# Minibinder design against a Bacteroidota peptidase A2 protein

The target is a peptidase A2 domain-containing protein from a Bacteroidota bacterium; the sequence used may be just one domain.

Target: MPKATSIKIPITIENIDGDGYHLFMEIKIGRKKLRALVDTGASKSVIGKESISKLKGVESVSESESQAKGIGEQMLDTTIARINKLKMGTAELRNLHVGVLDLSHIRSTYKSIGIDPFTIIIGGDVLAHFGAVINYKKSWIQITVCP

The starting design is a helical minibinder of 94 residues: QRYRFENANEVFEAAERIFRSTEAALRRGGDPDELLRQLKRRFREILRAFERRFGRDLSGRSAAHYRIIRRLLIMTAAILMRSVKRQIRELRAQ

The predicted pose of the binder on its target:
Amino acid sequence: MPKATSIKIPITIENIDGDGYHLFMEIKIGRKKLRALVDTGASKSVIGKESISKLKGVESVSESESQAKGIGEQMLDTTIARINKLKMGTAELRNLHVGVLDLSHIRSTYKSIGIDPFTIIIGGDVLAHFGAVINYKKSWIQITVCP
Amino acid sequence: QRYRFENANEVFEAAERIFRSTEAALRRGGDPDELLRQLKRRFREILRAFERRFGRDLSGRSAAHYRIIRRLLIMTAAILMRSVKRQIRELRAQ
């Protein structure tokens, strides 16, 4: 059996009064280092629409247009993108499918208070895949990699 | 029934507008406690309007996207509220 390894990835913990703690970590797509929000409340990872064209190895994947939908569904962007390779520390995740959302407003909001904005939300799909353990006291996320 | 949103961006714009308006009123010497109460009420109105407009008859991917957008709206408001509360504390320290 291949040996599992454990990797500790530093996180930055920001206390946003009234919304608890926002957790950030560095990830890589291609050669680009990006800031990720770690969000256990998000069942699916998401990348900012405004960032896709600036990244190599990320392709928008259009789904077939559905027939008549409710008004809420018609107004929501349901686009999926495929990330060829995402790195968290030394760990790799290939062919990751993520939701696509316009993050320009929240990114601008972070900038307005002097906080570097995130480009991607790492949600439960990635966290579960890696068996992630969040250590608030030590400020890291520990993941398990099986080769 | 004050808000009729056409898309998610308008929701974020409306939220940002009420925070900027509150900050301007604070700079003009408005009552911080009353302004904070009004700001919280206005944001709740925006959030309810978003939920009514976009949160019905969703399934699968659309439901997941809706929940994330809602979360982002709440996060945006919390970040902006941090700035407003800091300004109020500074006024009270004078």
């Amino acid at each position: 059996m291949p040996k599992a390894t454990s990797i500790k990835i530093p996180i930055t913990i920001e206390n946003i009064d009234g919304d608890g703690y926002h957790l950030f970590m560095e990830i890589k797509i291609g050669r680009k280092k990006l800031r990720a929000l770690v969000d256990t409340g998000a069942s699916k990872s998401v990348i900012g629409k405004e960032s896709i064209s600036k990244l190599k190895g990320v392709e928008s994947v259009s789904e077939s247009e559905s027939q008549a939908k409710g008004i809420g569904e018609q107004m929501l962007d349901t686009t999926i993108a495929r990330i060829n390779k995402l790195k968290m520390g030394t760990a790799e995740l290939r062919n990751l499918h993520v939701g696509v959302l316009d993050l320009s407003h929240i990114r601008s909001t972070y900038k307005s208070i002097g906080i570097d904005p995130f480009t991607i939300i790492i949600g439960g799909d990635v966290l579960a895949h890696f068996g992630a353990v969040i250590n608030y006291k030590k400020s890291w996320i520990q993941i398990t990699v099986c080769p | 029934q004050r808000y009729r949103f056409e898309n998610a961006n308008e929701v974020f714009e409306a939220a940002e507008r009420i925070f900027r308006s509150t900050e301007a009123a604070l700079r003009r010497g408005g009552d911080p406690d009353e302004l904070l109460r009004q700001l919280k009420r206005r944001f709740r109105e925006i959030l309810r309007a978003f939920e009514r407009r976009f949160g019905r008859d969703l399934s699968g991917r659309s439901a997941a996207h809706y929940r994330i957008i809602r979360r982002l709206l709440i996060m945006t408001a919390a970040i902006l509220m941090r700035s407003v509360k800091r300004q109020i504390r500074e006024l009270r320290a004078q």

The site combines hydrophobic target residues (I16, L37, V46, L101, I106), the acids D19 and D39, a helix bearing H105, T109 and Y110, and the stretch from G72 to I80. The binder's third helix lies across it, flanked by contacts from the first two. All structures and outcomes here are computed from models of the complex, not measured.

## N9→H and T76→W

Binder N9 hydrogen-bonds to target D102, and binder T76 rests against target T109. The mutant ranks far worse than the start, which remains the working design. W76 reaches target H105, I106 and T109, but H9 gives up the D102 bond and binder H65 leaves target L101. The bulky indole may disturb the helix's seating, though either replacement could be responsible.

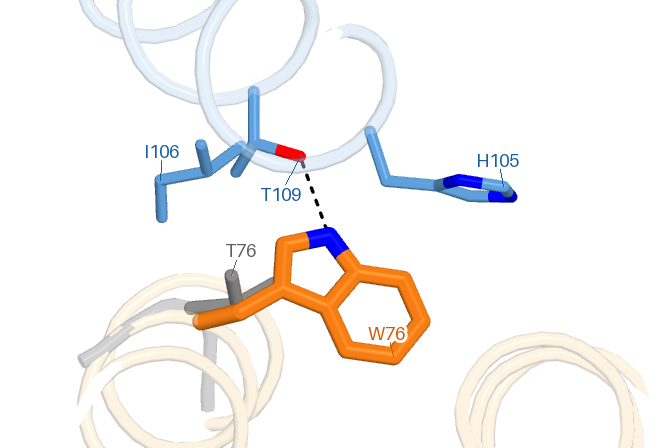
T76→W beside target H105, I106 and T109, with the old side chain gray, the new one orange and target residues blue. Only one of the repeated predictions is pictured each time, with dashes for its possible hydrogen bonds; the discussion ignores those that don't recur across predictions.

## E13→D and I79→L

Binder E13 lies against target H105, while binder I79 sits among target I16, T109, Y110 and I113. Predicted affinity is higher, and this mutant becomes the working design. D13 only grazes H105; L79 keeps I16 and Y110 and reaches target I115. Leucine may suit this hydrophobic patch and the helical backbone better, but its effect is not separated from that of D13.

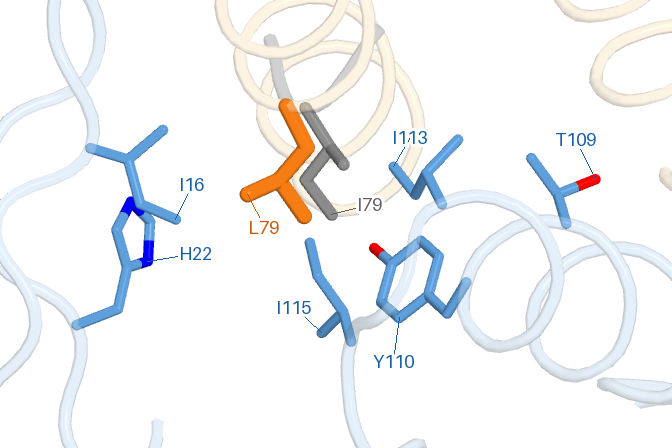
I79→L among target I16, H22, T109, Y110, I113 and I115.

## F50→V and L58→Y

Binder F50 has no lasting target contact, and binder loop residue L58 touches target G72. The pair is predicted to be harmful and is dropped. Neither new side chain holds the target, the binder shifts, and its F54 leaves target M75. Shrinking F50 may loosen the binder's own packing, or tyrosine may fit the loop poorly.

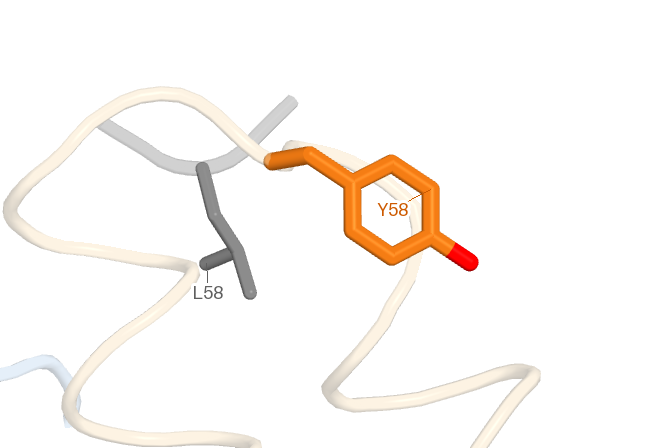
L58→Y, with the old binder laid onto the new pose and no target residue near enough to draw.

## E6→L and E16→D

Binder E6 brushes target M75, and binder E16 hydrogen-bonds to target T109. The mutant ranks about level, so the working design stands. L6 remains peripheral and the shorter D16 no longer reaches T109, suggesting that this hydrogen bond contributes little.

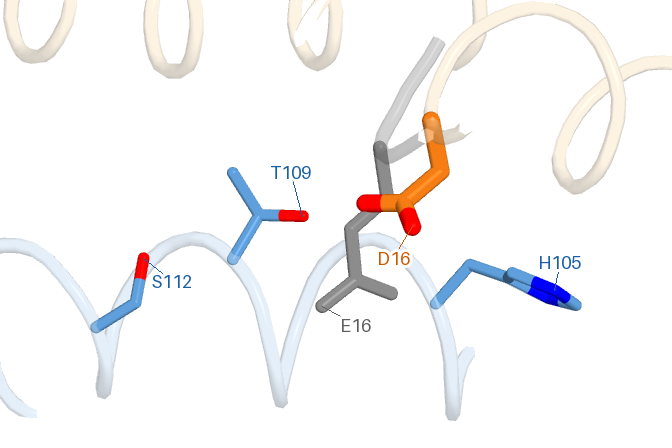
E16→D near target H105, T109 and S112.

## R67→N and M75→K

Binder R67 hardly meets target S43, while binder M75 nestles against target I16, H22, F24 and L37. By the model, this mutant is more likely to bind, and both replacements are carried forward. N67 hydrogen-bonds to the backbone of target G41. K75 forms a salt bridge with target D19 and lies along H22, L37 and I106. Lysine plausibly serves both sides of this spot, offering a hydrocarbon stem for packing and a charged tip for the acid, although N67 may share the credit.

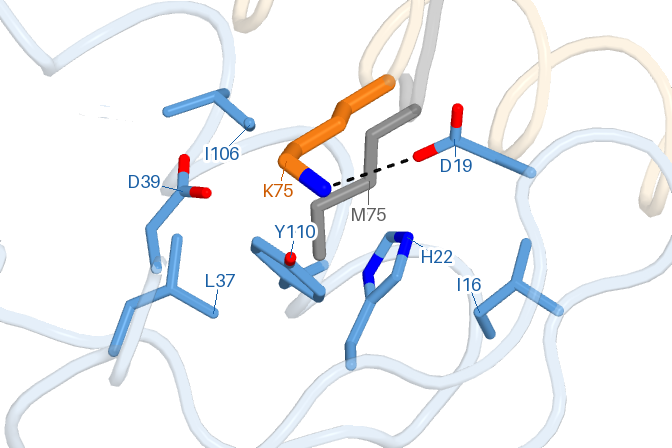
M75→K among target I16, D19, H22, L37, D39, I106 and Y110.

## H65→R and K75→F

Binder H65 contacts target T78 and L101; binder K75 pairs with target D19. Predicted affinity is much lower, and the mutant is discarded. R65 adds hydrogen bonds to the target backbone at D77, T79 and V100. F75 preserves lysine's packing but cannot form its salt bridge, and binder N67 loses target G41. Those polar losses may outweigh arginine's additions.

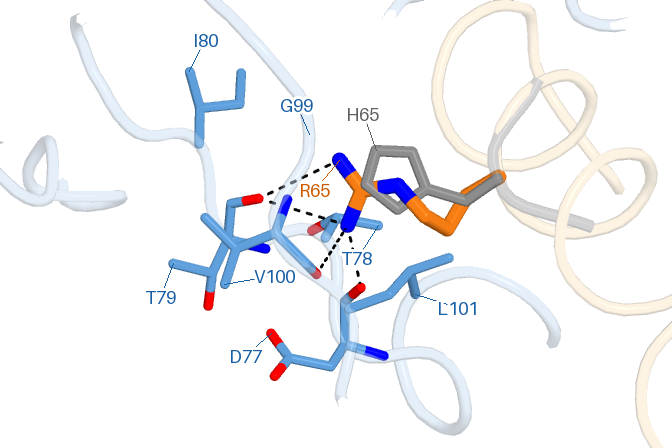
H65→R beside target D77, T78, T79, I80, G99, V100 and L101.

## I68→T and S83→K

Binder I68 fits against target A42, K44, V46 and L101, and binder S83 skims target I113. Together the replacements are predicted to be harmless, but neither is kept. T68 retains only L101, while K83 lies against target S112 and I113. Either the lost packing is dispensable or gains elsewhere offset it.

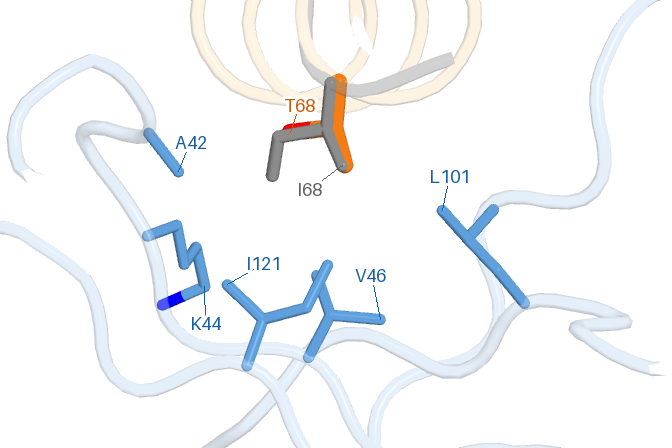
I68→T near target A42, K44, V46, L101 and I121.

## L72→Q and I74→L

Binder L72 meets target I106 and I121, whereas binder I74 only grazes target D19. The mutant ranks worse and is set aside. Both positions keep the same neighbors, though binder H65 loses target L101. A likely cost is placing glutamine's polar amide against isoleucines that cannot hydrogen-bond to its tip.

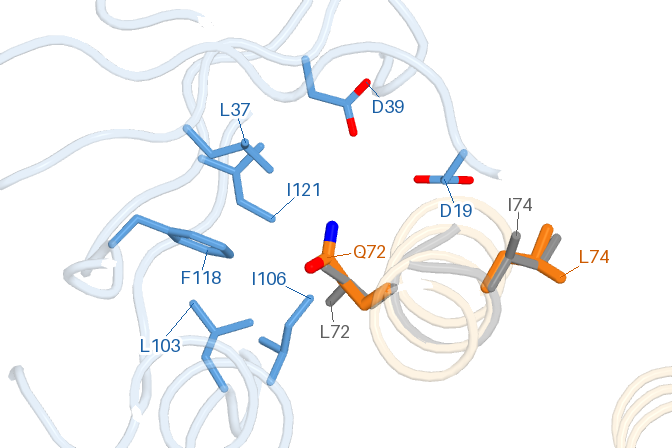
L72→Q and I74→L with target D19, L37, D39, L103, I106, F118 and I121.

## R61→N and R82→T

Binder R61 leans on target I80, and binder R82 on target I113. Predicted affinity is essentially unchanged, as is the working design. Both contacts survive, and N61 adds a hydrogen bond to the backbone of target T78. Neither position appears to need arginine's length or charge.

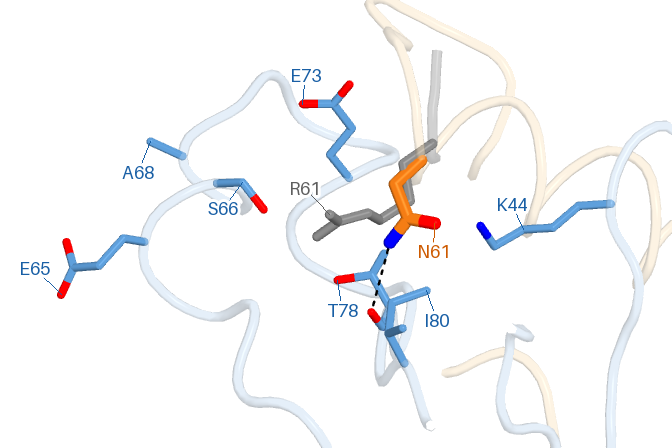
R61→N near target K44, E65, S66, A68, E73, T78 and I80.

## I68→Q and I74→Y

Binder I68 covers target A42, K44, V46 and L101; binder I74 is at the fringe of target D19. The model finds this mutant less likely to bind, so it is not kept. Q68 bonds to the K44 backbone but packs only against V46, and Y74 remains marginal. Binder N67 also loses target G41, and binder L72 loses target I121. Since threonine was tolerated at 68, glutamine's length may matter more than its polarity, or Y74 may be the cause.

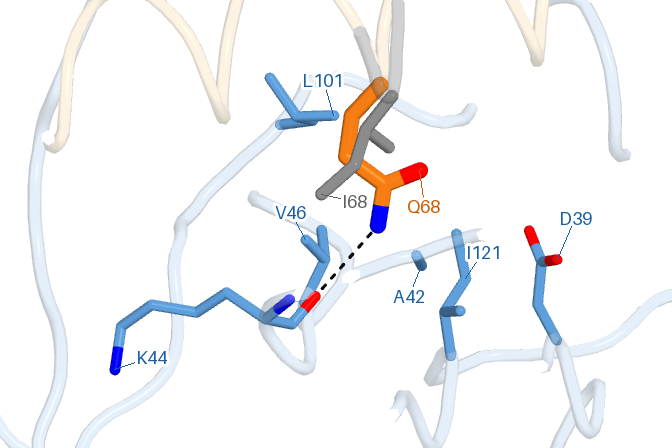
I68→Q among target D39, A42, K44, V46, L101 and I121.

## I68→T and L79→A

Binder I68 rests on the target patch around V46, and binder L79 spans target I16, T109, Y110 and I113. The combination is predicted to be very harmful and is rejected. T68 again touches only L101, and A79 only Y110. The earlier tolerance of T68, albeit alongside K83, points toward alanine leaving the hydrophobic patch underfilled.

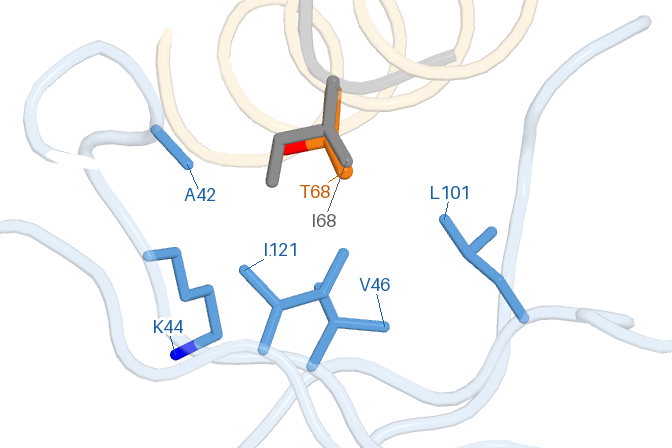
I68→T with target A42, K44, V46, L101 and I121.

## E6→K and R61→H

Binder E6 is just within reach of target M75, and binder R61 contacts target I80. The ranking hardly moves, and the working design is retained. K6 makes no stable contact, while H61 trades I80 for hydrogen bonds to target K44 and E65. Both positions again look permissive.

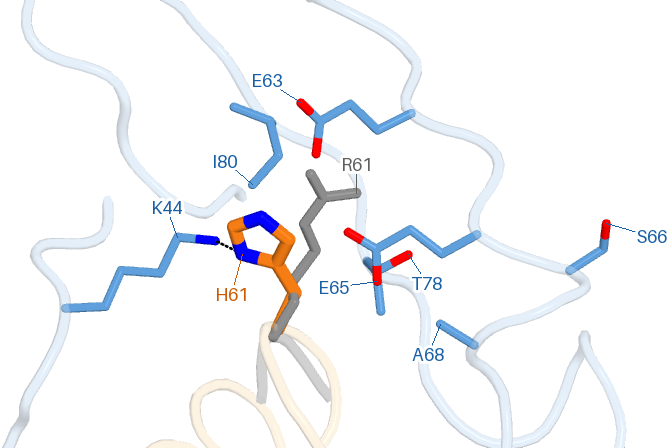
R61→H near target K44, E63, E65, S66, A68, T78 and I80.

## N9→I and K75→L

Binder N9 bonds to target D102 and touches H105, while binder K75 bridges to target D19. This mutant is much less likely to bind, by the model, and goes no further. I9 keeps H105, and L75 packs against target I16, H22 and I106, but both polar links vanish, as does binder N67's bond to target G41. Hydrophobic contact seems a poor substitute for them.

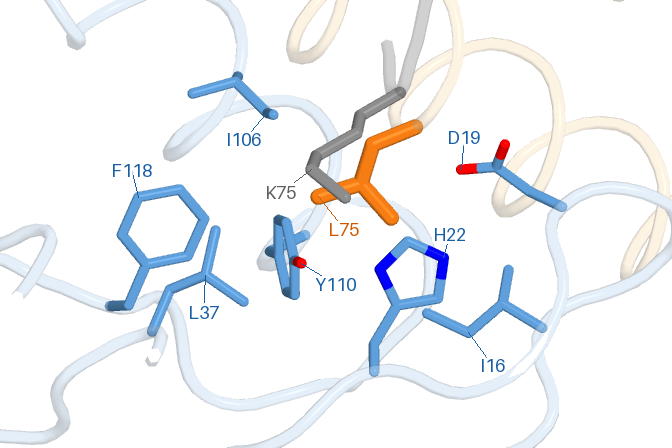
K75→L among target I16, D19, H22, L37, I106, Y110 and F118.

## F12→Y and R71→F

Binder F12 lies on target H105, and binder R71 forms a salt bridge with target D39. The mutant ranks far worse and is discarded. Y12 keeps H105. F71 sits against D39 and G41 without complementing the charge, and binder K75 and N67 lose their links to target D19 and G41. The probable cause is disruption of this polar network, though Y12 is not tested alone.

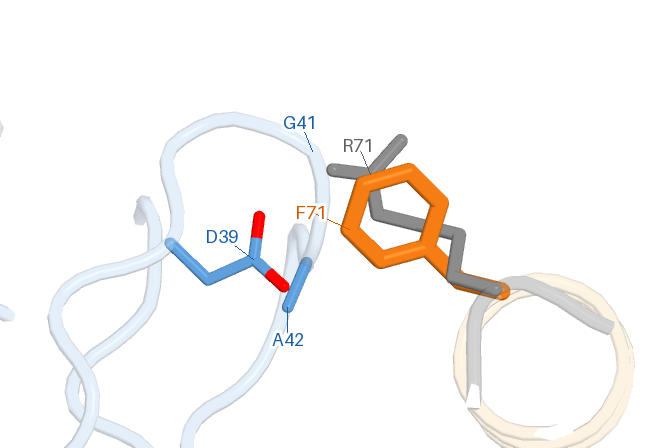
R71→F beside target D39, G41 and A42.

## H65→D and Y66→F

Binder H65 touches target T78 and L101, and binder Y66 touches target L76. Predicted affinity stays about the same, and neither replacement is adopted. D65 leaves L101 but hydrogen-bonds to T78, while F66 barely reaches L76. The new bond may balance the lost packing.

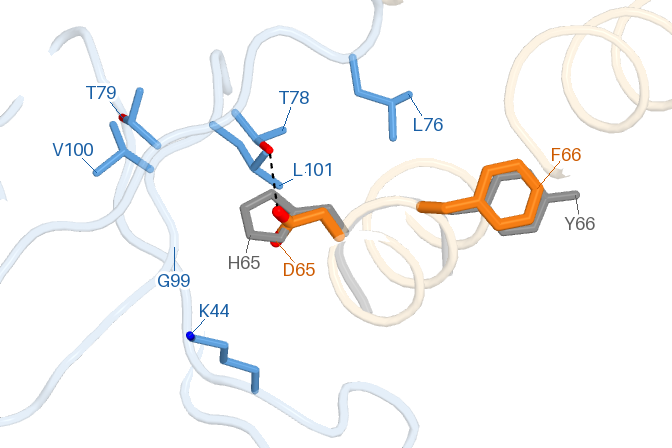
H65→D and Y66→F with target K44, L76, T78, T79, G99, V100 and L101.

## E16→L and F54→Y

Binder E16 now only brushes target H105 and T109, while binder F54 rests on target M75 and L76. The pair is predicted to be harmful, leaving the working design in place. L16 stays peripheral, Y54 loses its hold on the target, and the binder shifts. The added hydroxyl may be unwelcome against these nonpolar side chains.

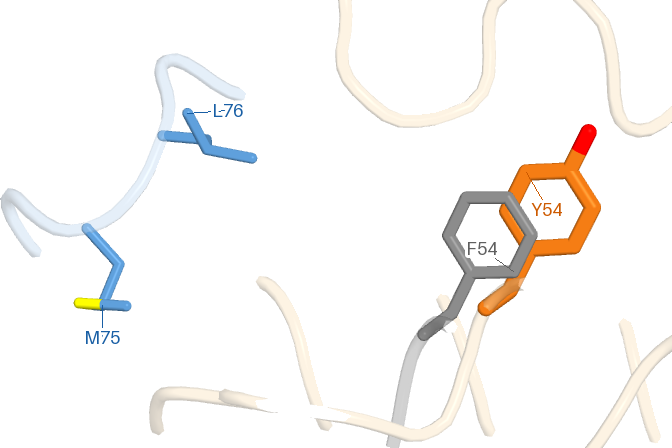
F54→Y near target M75 and L76.

## H65→M and K75→S

Binder H65 sits by target T78 and L101; binder K75 links target D19 with H22, L37 and I106. Predicted affinity is lower, and the mutant is dropped. M65 packs against target V46, G99 and L101. S75 hydrogen-bonds to D19 but lacks lysine's charge and packing, and binder N67 loses target G41. Keeping a polar link to D19 might explain why the decline is milder than with F75 or L75, but the accompanying replacements differ.

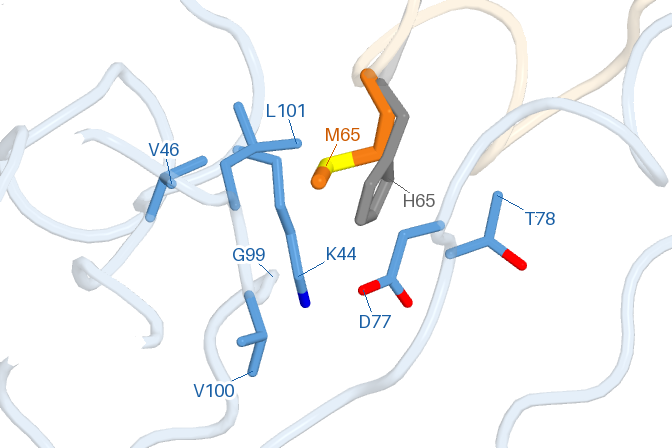
H65→M among target K44, V46, D77, T78, G99, V100 and L101.

## F54→P and L58→V

Binder F54 contacts target M75 and L76, and binder L58 contacts target G72. The mutant ranks worse and is not kept. Neither smaller residue stays in touch with the target. Lost packing is a plausible reason, and proline may also distort the second helix.

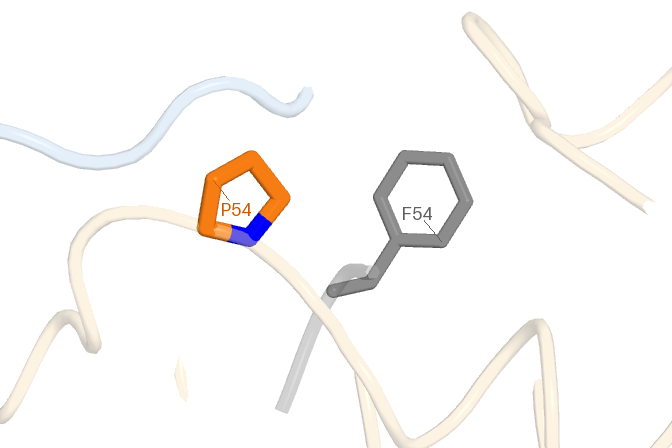
F54→P, with the old binder laid onto the new pose and no target residue near enough to draw.

## The final design

The best design carries E13→D, I79→L, R67→N and M75→K. It ranks better than the start, and its interface is predicted with confidence.

Final sequence: QRYRFENANEVFDAAERIFRSTEAALRRGGDPDELLRQLKRRFREILRAFERRFGRDLSGRSAAHYNIIRRLLIKTAALLMRSVKRQIRELRAQ

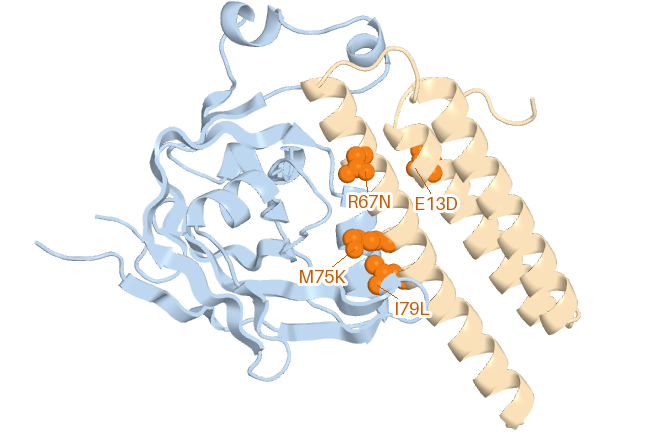
The whole final complex, with the target pale blue, the binder pale orange and side chains that differ from the start as orange spheres.

## What the target wants

Because the replacements came in pairs, individual preferences are inferences. The predictions favor a third helix that combines charge pairing with hydrophobic fit. Binder R71 and K75 supply long, positive side chains for target D39 and D19, and binder N67 bonds to the backbone of target G41. Aliphatic binder L72 meets target I106 and I121, and binder L79 fills the patch around target I16 and Y110. Binder I68 covers target V46 and L101, though threonine can be tolerated there.

On the flanks, the models favor binder N9 for its bond to target D102, F54 against target M75 and L76, and L58 by target G72. Binder positions 6 and 61 accept varied side chains, and 65 tolerates aspartate.

The predictions argue against uncharged residues at binder 71 or 75, glutamine at 68 or 72, alanine at 79, and disturbing 54 or 58. Tryptophan at 76 is also suspect: extra contacts do not reliably make up for lost ones.